The starting design was a 120-residue nanobody modelled against ribonuclease P protein component 4 from an unclassified Candidatus Micrarchaeota archaeon.

Target sequence: MKRGNQPGSDEIARGRVERLLELAVETYGRDPELAGKYVARARKIAQKHRFSISSKLYCKKCGVPRIPGRTVRVRIKSQTLLYTCLSCNNVKKYSYSSKKTKG

Starting nanobody: EVQLVESGGGLVQPGGSLRLSCTTSTSFLRYYPMGWYRQAPGKQRELVASIVYEGDTDYADSMKGRFTISRDNARNTVFLEMNNLTTEDTAVYYCNAPGPLVFDDSEQYWGQGTQVTVSS

Computed backbone of the complex, before any changes:
Amino acid sequence: MKRGNQPGSDEIARGRVERLLELAVETYGRDPELAGKYVARARKIAQKHRFSISSKLYCKKCGVPRIPGRTVRVRIKSQTLLYTCLSCNNVKKYSYSSKKTKG
Amino acid sequence: EVQLVESGGGLVQPGGSLRLSCTTSTSFLRYYPMGWYRQAPGKQRELVASIVYEGDTDYADSMKGRFTISRDNARNTVFLEMNNLTTEDTAVYYCNAPGPLVFDDSEQYWGQGTQVTVSS
């Protein structure tokens, strides 16, 4: 008999979060308020299941989905990605280049 | 689930050309920084080219002028056009986005890669 042959609730929750983030981006142009609600729902699911969504995907301060050229400006400076929210001007920095897995 | 799928590799003679494609499984990644990396046997994975936003591109010095990175956000696809290939370009080529992409505790998503072999 197989052990654990179904995805756990955590993996299912991560899938739901990914779909909500897709909807937020797809919806923003037509209904920015609804797009923000999709982000808020995704965040609540993540909180319930004790994982965190990358801040590259939404502004932590004002909750809008990050869409370069519409809701966020992305610049490179000295090996750093600078994300500036165009809605609330919050700035978030990330390393530009990194190695993540075995080569 | 987020997936990155590379295609377009193969066997080519020196001086030849190939066009690699990287398609993402989700539309929210179409706007994010993407890069092409390669790994030859026994070597570390190295950056080949990157594209950040609205066509902002960067290349490793040895690829400059021979390789072109581009993206088609409507198709969720990033391309690498490789011209004037030499045997030193033989490697597995991967597309990737920098850093943890969706969840803070996840690995970056890498595809299986696409093999490029330049041989007479």

Residues are numbered sequentially along each chain, without an antibody numbering scheme. All structures and effects on binding were computed, and none was measured.

In CDR1, the binder's F28, Y31 and Y32 lay against target helices and a loop, while P33 touched the target's L81. CDR2 met the target's P68, V74, I76 and Y96. CDR3 formed backbone hydrogen bonds with the target's S52, S54 and K56, and placed F103 and D105 beside the helix bearing the target's R14.

## Variant 1: Y53→W and D104→Y

Together, Y53→W and D104→Y were predicted to be harmful. In the parent sequence, Y53 rested on the target's P68, and D104 paired its backbone with the target's S52. Both replacements added bulk, but the variant could not be placed reliably, and neither mutation could be blamed alone.

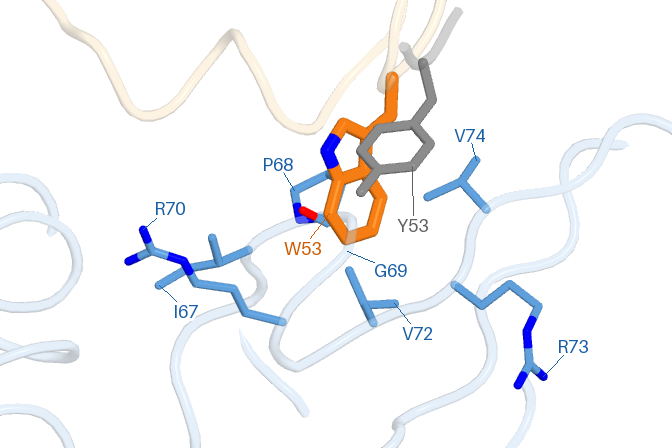
Y53→W near the target's P68 and G69, overlaid on the parent's pose, with the old side chain gray, the new one orange and target residues blue. Here and below, any dashes link polar atoms that lie close in one sampled model; the text counts only contacts that most of the models share.

## Variant 2: V102→L

V102→L in CDR3 was predicted to be harmful. The valine had touched the target's L57 and made a backbone hydrogen bond with the target's S54, whereas leucine gave no dependable pose. Leucine is longer and lacks valine's preference for an extended backbone, so it may have disturbed that pairing.

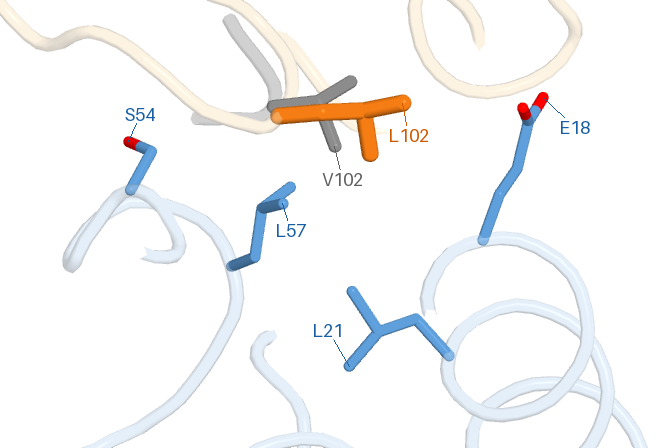
V102→L with the target's E18, L21, S54 and L57.

## Variant 3: L101→V

The prediction for L101→V was harmless, with no clear gain. Leucine had only grazed the target's S54 and L57, and valine still grazed S54, suggesting little reliance on this side chain. Contacts shifted elsewhere, and the binder's D104 lost its backbone bond to the target's S52 at no evident net cost. The parent sequence was kept.

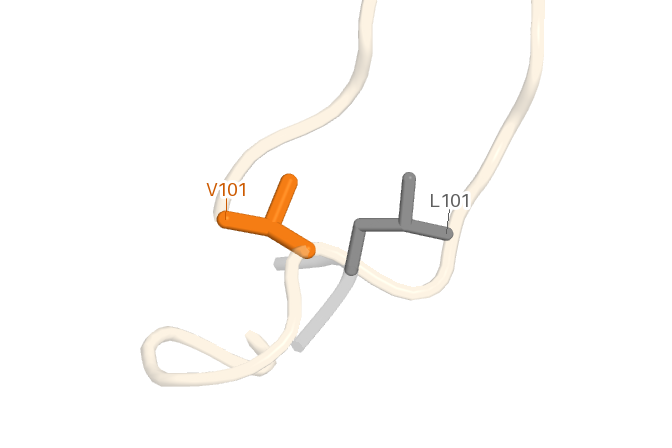
L101→V, with no target residue near enough to be drawn.

## Variant 4: S50→D

Introducing S50→D in CDR2 was predicted to be harmful. Serine had hydrogen-bonded to the target's Y96, and with aspartate the complex had no trustworthy arrangement. A carboxylate is costly to strip of water, which may explain why it could not stand in for a small, neutral hydroxyl.

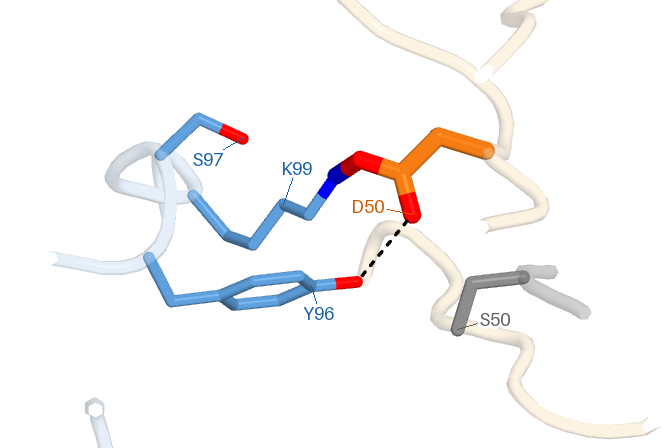
S50→D with the target's Y96, S97 and K99.

## Variant 5: P33→V

P33→V in CDR1 was predicted to be helpful, and the variant became the parent sequence. Proline had touched the target's L81, while valine reached both L81 and Y96. Its compact, branched side chain probably filled this hydrophobic patch better. The binder's E54 also gained contact with the target's P68 and a hydrogen bond to the backbone of the target's V74.

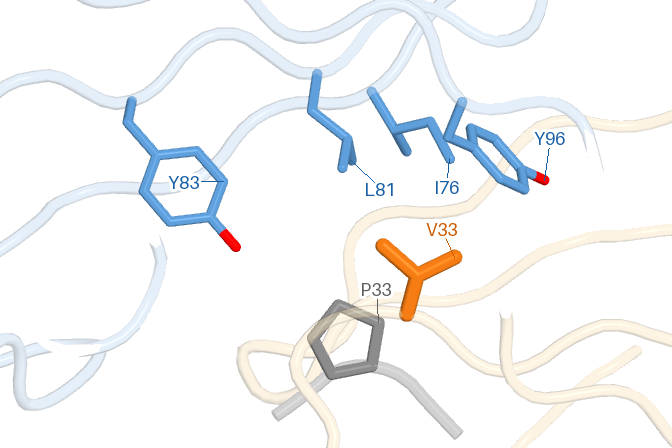
P33→V with the target's I76, L81, Y83 and Y96.

## Variant 6: D58→E and F103→H

The combination of D58→E and F103→H was predicted to be harmful. D58 had lain against the target's I76 and K77 and hydrogen-bonded to the backbone of S78 and Q79. F103 had nestled among the target's R14, V17, E18 and F51. No reliable pose emerged, and either the longer acid or the more polar ring could have been responsible.

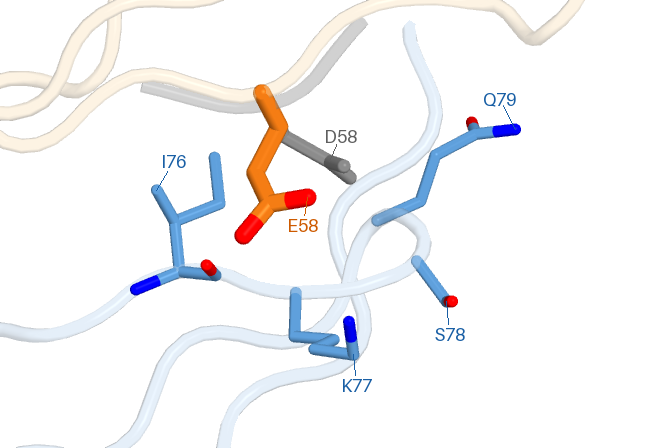
D58→E near the target's I76, K77, S78 and Q79, overlaid on the parent's pose.

## Variant 7: D105→G

D105→G was predicted to be harmless, though no improvement, and was not retained. Glycine gave up the aspartate's salt bridge to the target's R14, while the binder's R30 and Q108 picked up contacts with the target's P68 and S97, respectively. Either these compensated, or the bridge contributed little, as is common for ion pairs exposed to water.

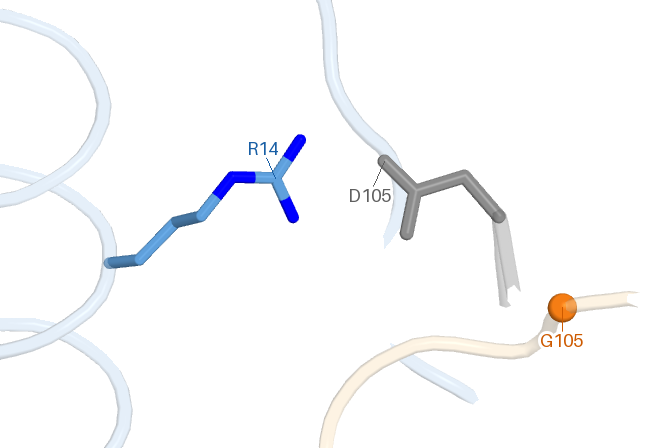
D105→G with the target's R14.

## Variant 8: P100→L

P100→L in CDR3 was likewise predicted to be harmless. Proline had brushed the target's S54, whereas leucine leaned on the target's K56, and the binder's W110 reached the target's T101. The added contacts brought no clear advantage, so proline stayed.

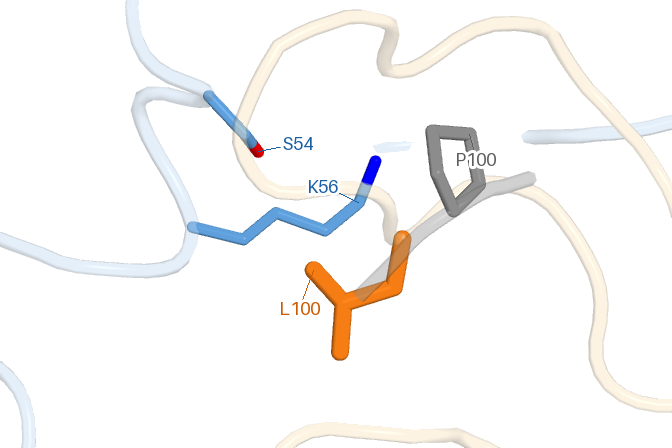
P100→L near the target's S54 and K56, with the parent overlaid on the variant's pose.

## Variant 9: S50→R

For S50→R, the predicted effect was harmful. Arginine still touched the target's Y96, but traded serine's hydrogen bond there for one to the backbone of the target's S78. The binder's Y37 lost the target's S98, and the binder's E54 lost its bond to the target's V74. Taken with the aspartate result, this suggested a site suited to a small, uncharged residue.

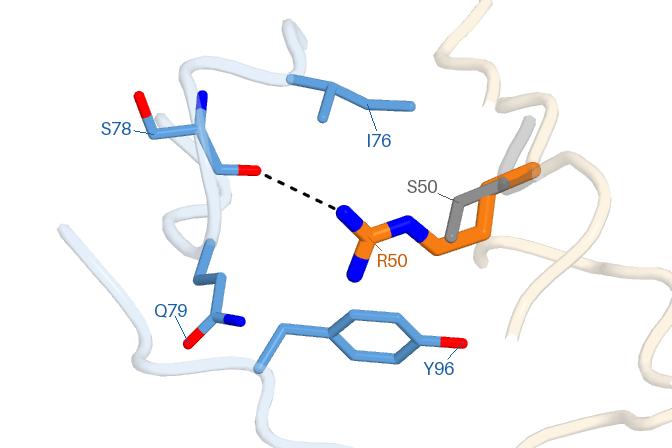
S50→R with the target's I76, S78, Q79 and Y96.

## Variant 10: Y53→T and L101→I

Pairing Y53→T with L101→I was predicted to be harmful and left the pose unresolved. Threonine removed the ring that had covered the target's P68, and aromatic rings pack well against proline. Since the peripheral position 101 had accepted valine, the lost ring was the likelier cause, although it was not tested alone.

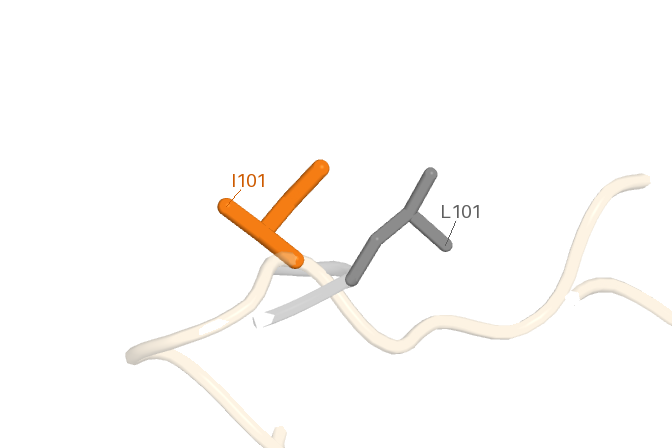
L101→I, with no target residue within drawing range.

## Variant 11: Y53→W and T57→I

Y53→W with T57→I was predicted to be harmful. In the parent sequence, Y53 met the target's P68 and T57 only skimmed the target's I76, but the variant had no credible placement. Tryptophan may have been too large for the spot, though a second mutation again obscured the cause.

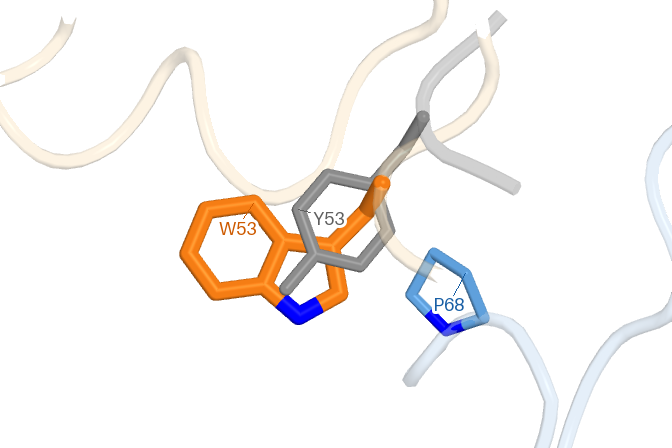
Y53→W with the target's P68.

## Variant 12: V33→F

V33→F was predicted to be severely harmful. Valine had fitted against the target's L81 and Y96, and phenylalanine yielded no convincing complex. Both are hydrophobic, so shape was the probable problem: a space that took proline or valine apparently could not hold a benzyl group.

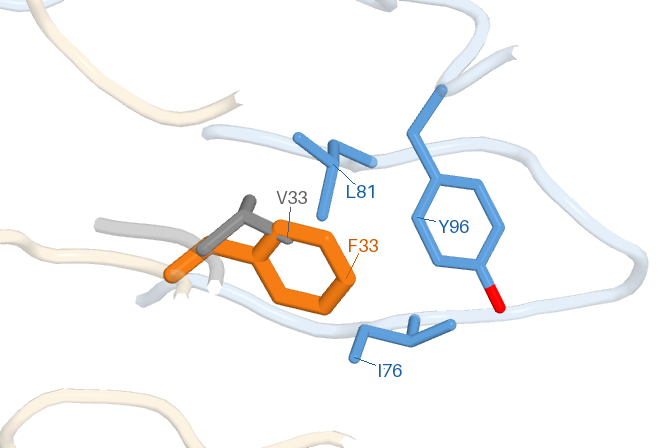
V33→F with the target's I76, L81 and Y96.

## Variant 13: S106→D

In CDR3, S106→D was predicted to be helpful and joined V33 in the parent sequence. Serine had made no consistent contact, aspartate only just reached the target's R14, and the binder's Y37 lost the target's S98. These contacts hardly explained the gain, though longer-range attraction to this basic target may have contributed.

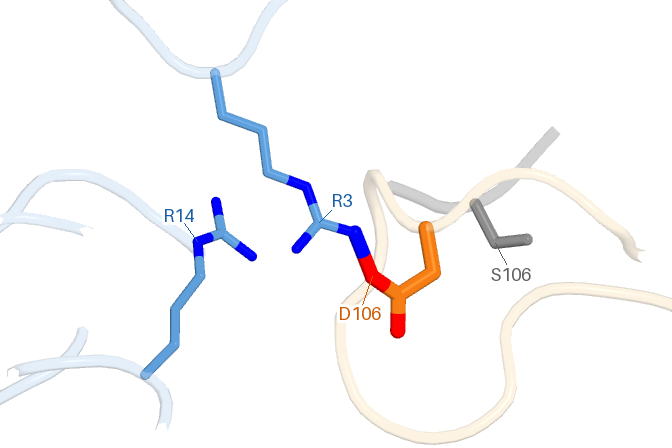
S106→D with the target's R3 and R14.

## Variant 14: Y31→M

A harmful effect was predicted for Y31→M in CDR1. Tyrosine had by then spanned the target's V25, L57 and P68, of which methionine kept only P68. A flexible chain evidently covered less of this hydrophobic surface than a broad ring. New contacts between the binder's D105 and the target's S54 did not make up the difference.

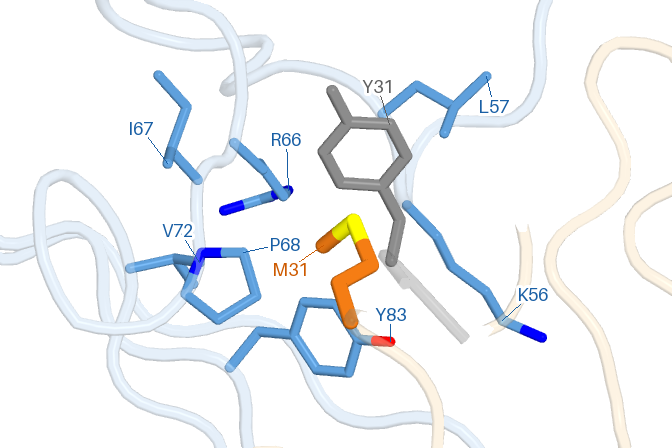
Y31→M with target residues including L57, R66, I67 and P68.

## Variant 15: I51→K and D104→Y

I51→K together with D104→Y was predicted to be very harmful, and no reliable pose remained. I51 had no lasting target contact, but this position usually faces into the nanobody's core, where lysine could unsettle CDR2. Tyrosine might also have disrupted D104's backbone pairing with the target's S52. The two effects could not be separated.

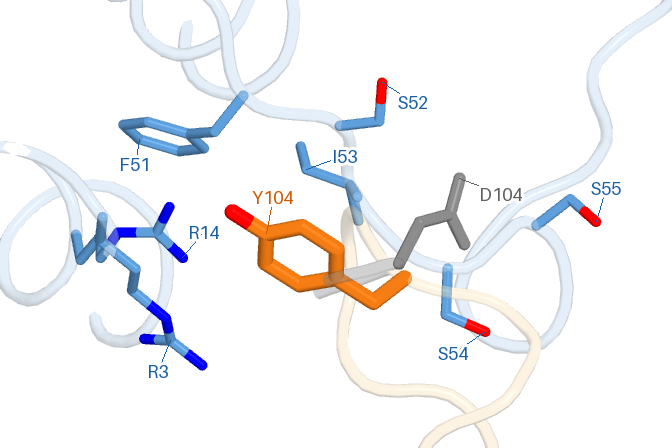
D104→Y near the target's R14, F51 and S52, overlaid on the parent's pose.

## Variant 16: F103→D

F103→D was predicted to be harmful. The residue left the target's R14, V17, E18 and F51, instead hydrogen-bonding to S54 and forming a salt bridge with K56. The binder's V102 lost its hold on the target's S54 and L57, and the binder's S50 lost its bond to the target's Y96. The phenyl ring had apparently anchored the loop in a way these polar contacts could not.

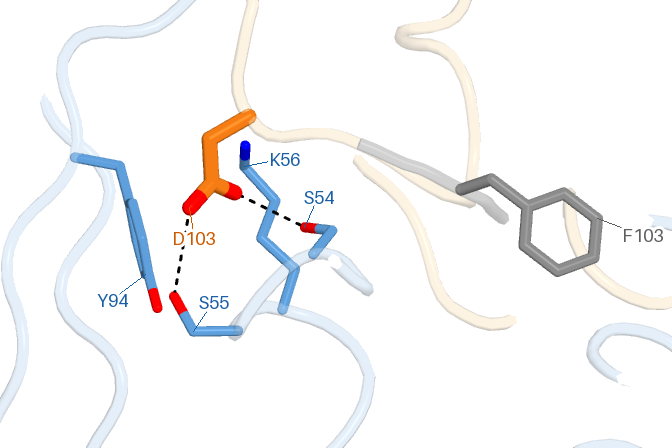
F103→D near the target's S54, S55 and K56, with the parent overlaid on the variant's pose.

## Variant 17: F103→Y

F103→Y, which added only a hydroxyl, was predicted to be harmful. Tyrosine still touched the target's R14 and F51 and hydrogen-bonded to E18 and the R14 backbone, but no longer packed against V17 or E18. As with aspartate, hydrogen bonds seemed a poor exchange for close nonpolar contact.

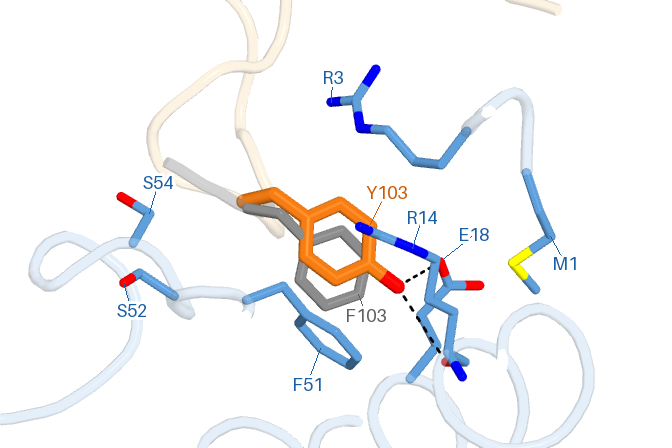
F103→Y with target residues including R14, E18 and F51.

## Variant 18: P98→I and L101→R

P98→I with L101→R was predicted to be strongly helpful, and both were adopted. Isoleucine sat against the target's Y96 as proline had, and arginine, like leucine, only grazed the target's S54 and L57. The changes appeared elsewhere: the binder's Y37 regained the target's S98, the binder's P100 met the target's K56, and the binder's E54 moved from the target's P68 to R73. The binder's D104 stopped packing against the target's S52. Removing a proline may have let CDR3 settle differently, but neither mutation could be credited alone.

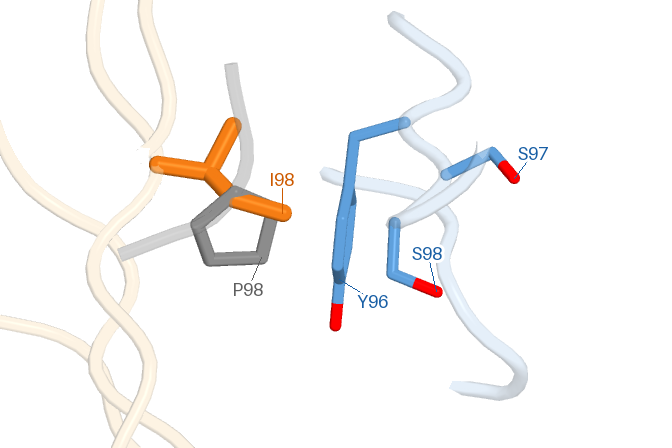
P98→I near the target's Y96, S97 and S98, with the parent overlaid on the variant's pose.

## The resulting design

The best design carried P33→V, P98→I, L101→R and S106→D. It had a confidently modelled interface and was predicted to bind far better than the start.

Final nanobody: EVQLVESGGGLVQPGGSLRLSCTTSTSFLRYYVMGWYRQAPGKQRELVASIVYEGDTDYADSMKGRFTISRDNARNTVFLEMNNLTTEDTAVYYCNAIGPRVFDDDEQYWGQGTQVTVSS

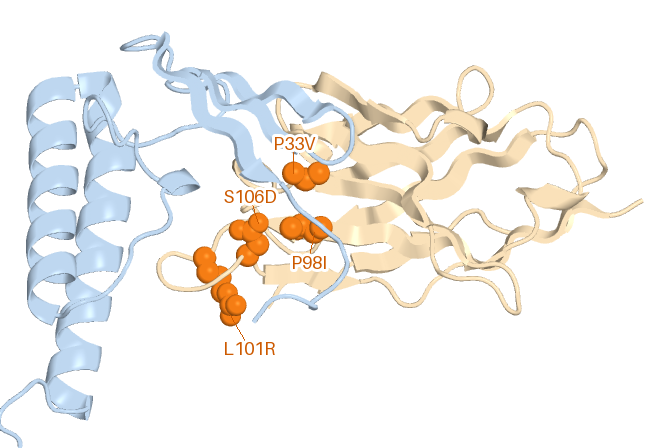
The final complex, with the target pale blue, the binder pale orange and the mutated side chains as orange spheres.

The predictions favored nonpolar side chains of closely matched size at the heart of the interface. The binder's F103 suited the target's R14, V17, E18 and F51, and V102 suited L57 while pairing its backbone with S54. The binder's Y31 covered the target's L57 and P68. Around the target's Y96, the preferred binder residues were a compact valine at 33 and a hydrogen-bonding serine at 50, with isoleucine at 98 supported only in combination with R101.

Acidic residues lined other parts of the modelled interface. The binder's E54, D56 and D58 hydrogen-bonded to the target's backbone at V74, I76 and S78, and the binder's D106 ended in a salt bridge with the target's K56. Binder positions 100, 101 and 105 tolerated the single changes tried.

The predictions argued against a large ring at binder position 33, charge at 50, leucine at 102, loss of the ring at 31 and added polarity at 103. They also favored keeping the binder's I51, Y53, T57, D58 and D104, though only on the evidence of paired mutations.